Reshaping a nanobody's interface with a DUF4253 protein

The target was a DUF4253 domain-containing protein from Winkia: MTAKIANEEPRLYGERGWTQGRVKELIVGRTRTRPFCIGSDDYLPFFDMEADTAYELALEVPKSQFEDRQNYSPTFLQMVTAAQAHPEQVRLDGYMIGPARSDERVTIEALTWILSPNDPPVRPHESPWEWLKEELFGDQQITTPDEIAPVCAHNGLGGWWLWWD

The starting binder was a 118-residue nanobody: EVQLVESGGGLVQPGGSLRLSCTASGMSYGRSVMGWYRQAPGNQRELAATIISSRIISYADSVKGRFTISRDKNTVYLQMNSLKPEDTAVYYCHLEQIDVSGDYGEYWGQGTQVTVSS

The site combined strands rich in aromatic and acidic residues with neighboring loops, one carrying target Arg32, Arg34 and Phe36. All three of the nanobody's binding loops, CDR1 to CDR3, reached it. Residues are numbered sequentially along each chain, not by an antibody scheme. However plausible, the structures and binding effects described here were computed, not measured. Each variant was made from, and compared with, the best design so far, called the incumbent.

Gly30Val, in CDR1, was evaluated and predicted to bind more weakly than the starting design. The glycine's backbone had hydrogen-bonded to target Glu147, and the variant could not be placed reliably. A branched side chain may have restricted the shape of the loop.

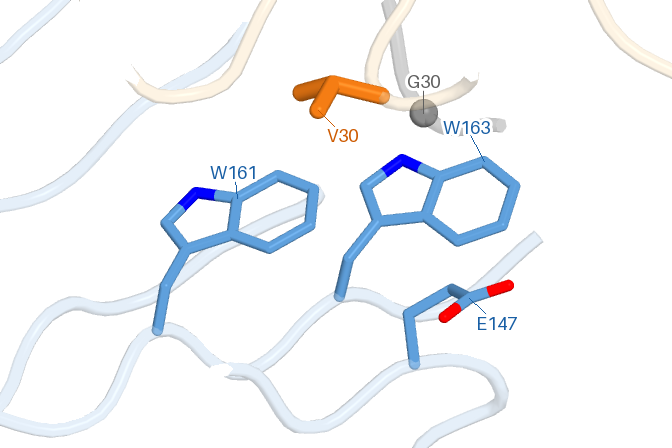
Gly30Val is shown with the old residue in gray, the new in orange, and target Glu147, Trp161 and Trp163 in blue. These views use one predicted model apiece and draw its polar contacts as dashes; only those that persist from model to model count as bonds in the text.

The complex with Ser54Asn/Val100Ile was modelled as about as tight as the incumbent's, and the pair was not kept. In CDR2, asparagine preserved serine's hydrogen bond to target Asp165. In CDR3, isoleucine lay against target Val151 and Trp161, as valine had.

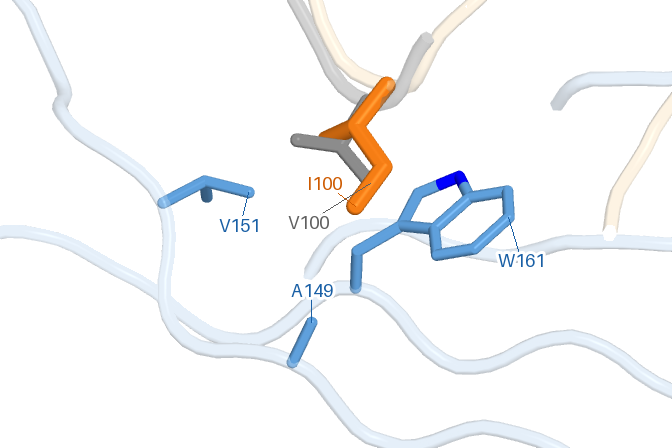
Val100Ile is shown with target Ala149, Val151 and Trp161.

The mutation Arg31Ile was made in CDR1, and the predicted outcome was a decline. Arginine had rested against target Phe47 and Trp161 and formed a salt bridge with target Asp93. No dependable pose emerged for the variant, but isoleucine's lack of charge and reach was a likely cause.

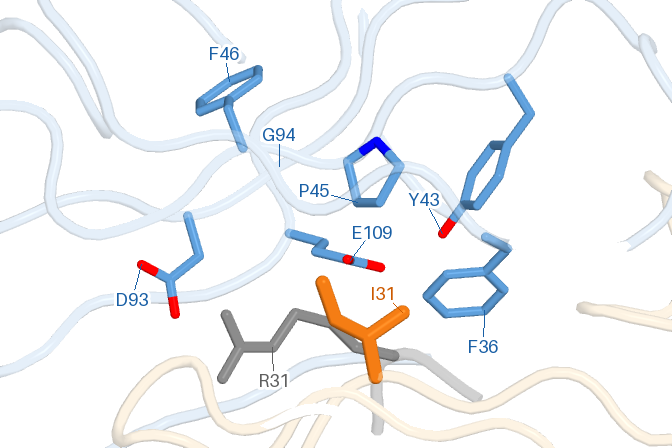
Arg31Ile is laid onto the incumbent's pose, with target residues including Phe46, Asp93 and Glu109.

Against the incumbent, Tyr29Ala won on predicted affinity and was carried forward. The CDR1 tyrosine had contacted target Trp163 and hydrogen-bonded to target Asp165 and, through its backbone, Glu147. Alanine simply touched target Trp161. Binder Gly30 and Ser54 also lost their hydrogen bonds, while binder Arg31 exchanged its salt bridge to target Asp93 for one to Glu109 and gained hydrogen bonds to the target backbone at Phe46 and Gly94. Removing a bulky ring, even a well-connected one, apparently let the arginine settle more favorably.

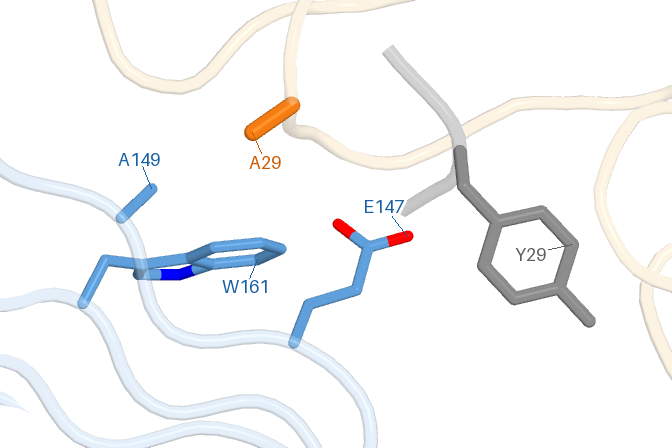
Tyr29Ala is shown with target Glu147, Ala149 and Trp161, the old binder laid onto the new pose.

With Arg31Leu/His94Tyr, modelled binding appeared greatly diminished, and the pose was uncertain. Leucine could not supply arginine's polar bonds, and tyrosine enlarged a CDR3 residue that had leaned on target Ile38. The earlier isoleucine result pointed to position 31, although either mutation could have contributed.

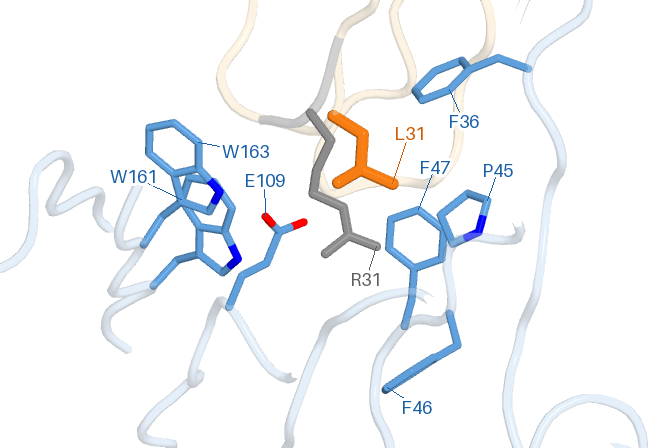
Arg31Leu is laid onto the incumbent's pose, with target residues including Phe46, Phe47 and Glu109.

When the binder carried Ile52Thr/Gln97Leu, its computed affinity rose, and this variant became the incumbent. In CDR2, threonine retained isoleucine's contact with target Tyr43. In CDR3, glutamine had grazed target Phe36, whereas leucine found no lasting partner. Binder Ser54 gained a hydrogen bond to target Tyr43 and contact with Tyr95, and binder Leu47 replaced Val33 against target Ile38. The benefit may therefore have been indirect, and could not be assigned to either mutation.

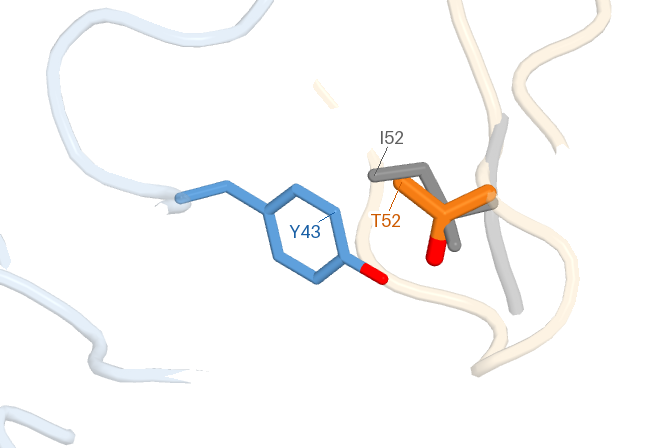
Ile52Thr is shown with target Tyr43.

Ser58Gly/Ile98Arg was evaluated and predicted to bind more weakly. In CDR2, glycine brushed target Ile38, where serine had made no consistent contact. In CDR3, arginine kept isoleucine's packing against target Arg34, Phe36 and Phe47, but brought positive charge near target Arg32 and Arg34. Repulsion was a plausible cause, though not an isolated one: binder Ser54 also lost its hydrogen bond to target Tyr43, while binder Thr50 gained one to the target backbone.

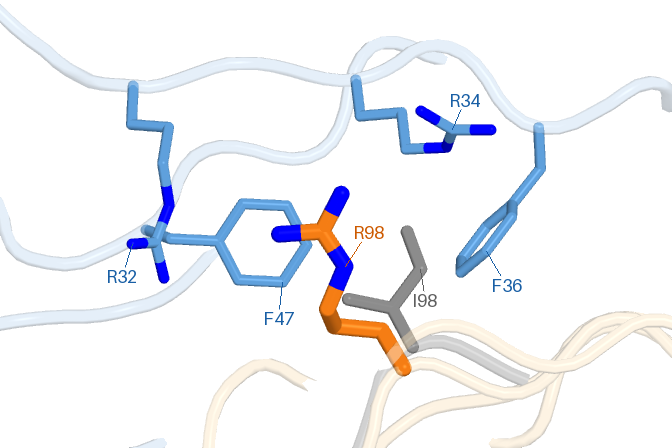
Ile98Arg is shown with target Arg32, Arg34, Phe36 and Phe47.

The complex with Ser54Tyr was modelled as far less tight. Serine had hydrogen-bonded to target Tyr43 and Glu109, bonded through its backbone to Gln70, and nestled against Tyr95. The variant gave no trustworthy pose; its large ring probably could not fit among these neighbors.

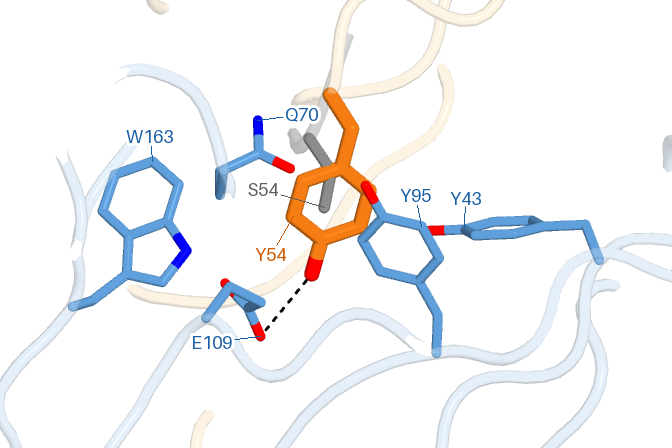
Ser54Tyr is shown with target Tyr43, Gln70, Tyr95, Glu109 and Trp163.

The mutations His94Asp/Ile98Gly were made in CDR3, and the predicted outcome was a steep decline. Histidine had only skimmed target Ile38, whereas isoleucine had covered target Arg34, Phe36 and Phe47. Glycine presumably gave up that packing and loosened the loop, but the pose was unresolved and the new aspartate may have shared the blame.

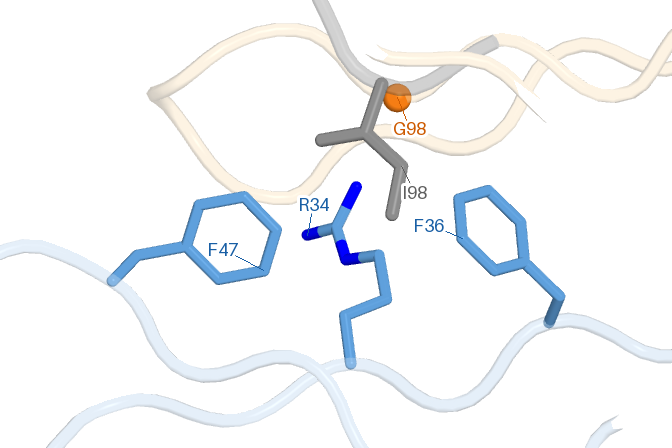
Ile98Gly is laid onto the incumbent's pose, with target Arg34, Phe36 and Phe47.

Against the incumbent, Ser54Thr lost heavily on predicted affinity. Threonine touched target Gln70 and Tyr95 but made none of serine's hydrogen bonds, perhaps because its extra methyl group displaced the hydroxyl. Asparagine had seemed tolerable here, but that was before Tyr29Ala, when this position had a different partner.

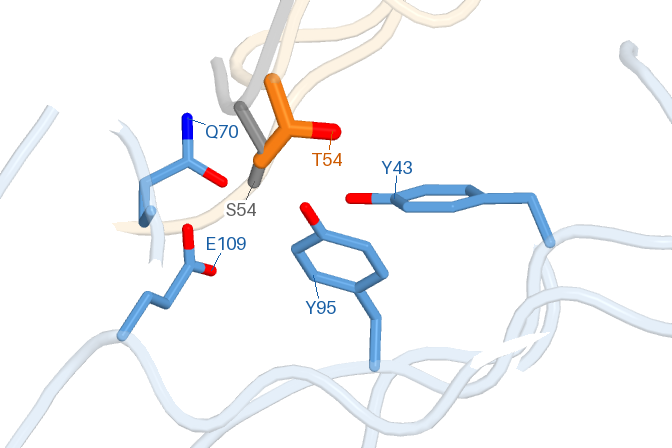
Ser54Thr is shown with target Tyr43, Gln70, Tyr95 and Glu109.

With Arg55Val/Glu96Met, computed binding appeared sharply diminished. The CDR2 arginine had formed a salt bridge with target Asp165, and the CDR3 glutamate had lain against target Phe36 while hydrogen-bonding to the backbone of Cys37. The variant could not be positioned with confidence. Nonpolar replacements probably forfeited these polar bonds, though their separate costs were unknown.

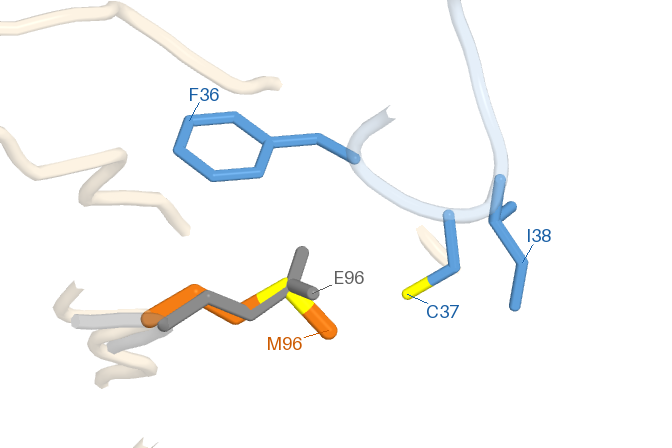
Glu96Met is shown with target Phe36, Cys37 and Ile38.

When the binder carried Ser32Thr/Leu97Asn, its expected affinity fell. In CDR1, threonine grazed target Phe36 as serine had, and asparagine, unlike leucine, now brushed it too. Binder Leu47 slipped off target Ile38, but these small shifts did not clearly explain the result.

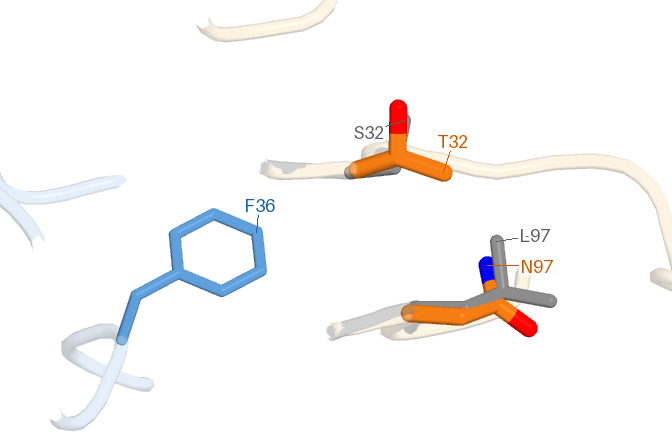
Ser32Thr/Leu97Asn is shown with target Phe36.

Ile57Thr/Ser101Asn was evaluated and predicted to bind more strongly, so it became the incumbent. In CDR2, threonine, like isoleucine, scarcely reached target Arg101. In CDR3, where serine had lacked a stable partner, asparagine met target Cys152 and hydrogen-bonded to its backbone. That bond may have helped, although neither mutation was tried alone. Binder Arg31 also gained contact with target Asp93, while binder Leu47 left target Ile38 and binder Ser54 lost its bond to target Tyr43.

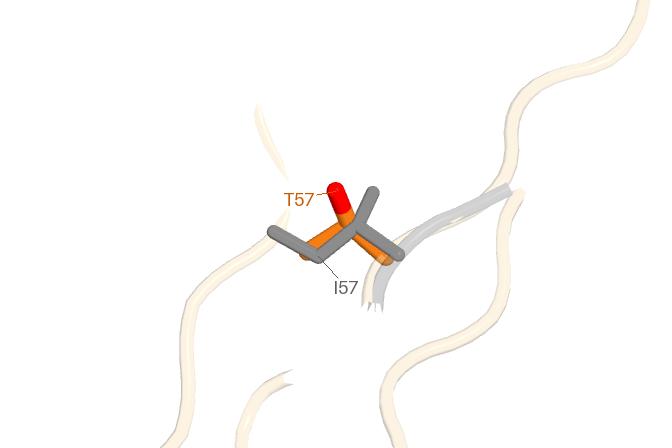
Ile57Thr is shown with no target residue close enough to draw.

The mutation Arg31Ile was made in this new background, and the predicted outcome was a large decline. Isoleucine packed among target Phe36, Phe47 and Trp161, but lost the salt bridge to Glu109 and the bonds to the backbone of Phe46 and Gly94. As the earlier replacements had suggested, hydrophobic contact seemed a poor substitute for arginine's polar network.

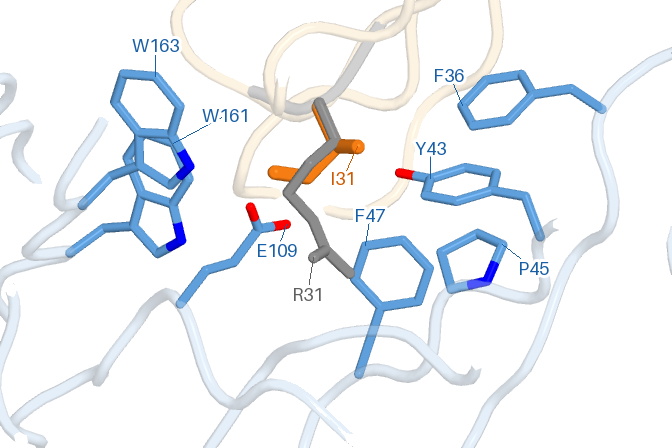
Arg31Ile is shown with target residues including Phe36, Phe47, Glu109 and Trp161.

Against the incumbent, Ser28Pro roughly tied on predicted affinity and was not kept. Neither residue at this CDR1 position engaged the target consistently. Binder Leu47 regained target Ile38 without evident benefit.

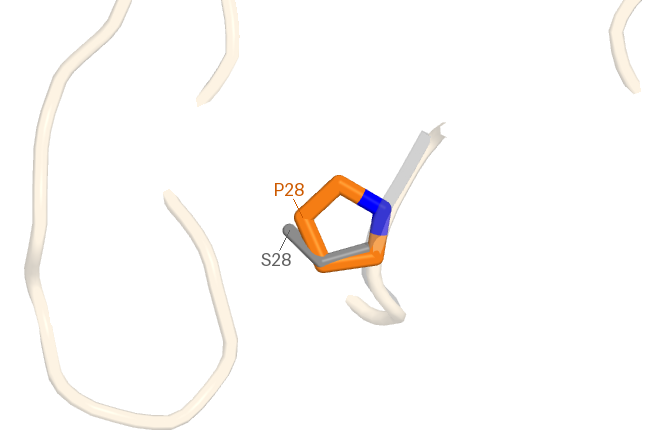
Ser28Pro is shown with no target residue near enough to include.

The best design overall carried Tyr29Ala/Ile52Thr/Ile57Thr/Gln97Leu/Ser101Asn: EVQLVESGGGLVQPGGSLRLSCTASGMSAGRSVMGWYRQAPGNQRELAATITSSRITSYADSVKGRFTISRDKNTVYLQMNSLKPEDTAVYYCHLELIDVNGDYGEYWGQGTQVTVSS

It was predicted to bind far more strongly than the starting nanobody, with moderate confidence in the modelled interface.

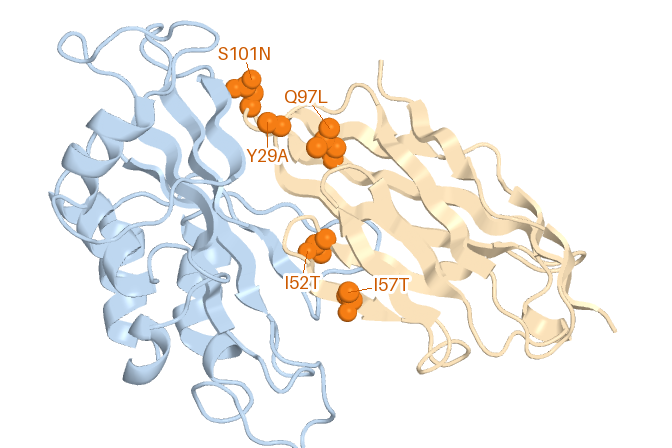
The final complex is shown with the target in pale blue, the binder in pale orange and the mutated side chains as orange spheres.

For this target, the predictions favored a binder anchored by Arg31 and a small Ser54, both bonding to target Glu109, with alanine preferred to tyrosine at position 29. The favored design kept hydrophobic side chains over the aromatic patches: binder Ile56 on target Tyr43 and Tyr95, binder Ile98 on target Phe36 and Phe47, and binder Val100 on target Trp161. Paired mutations gave less direct support to binder Arg55 opposite target Asp165, and to binder Glu96 and Asn101 as partners for the target backbone. The predictions argued against valine at binder position 30, aliphatic replacements at 31, aromatic bulk or branching next to the backbone at 54 and, more tentatively, positive charge or a missing side chain at 98.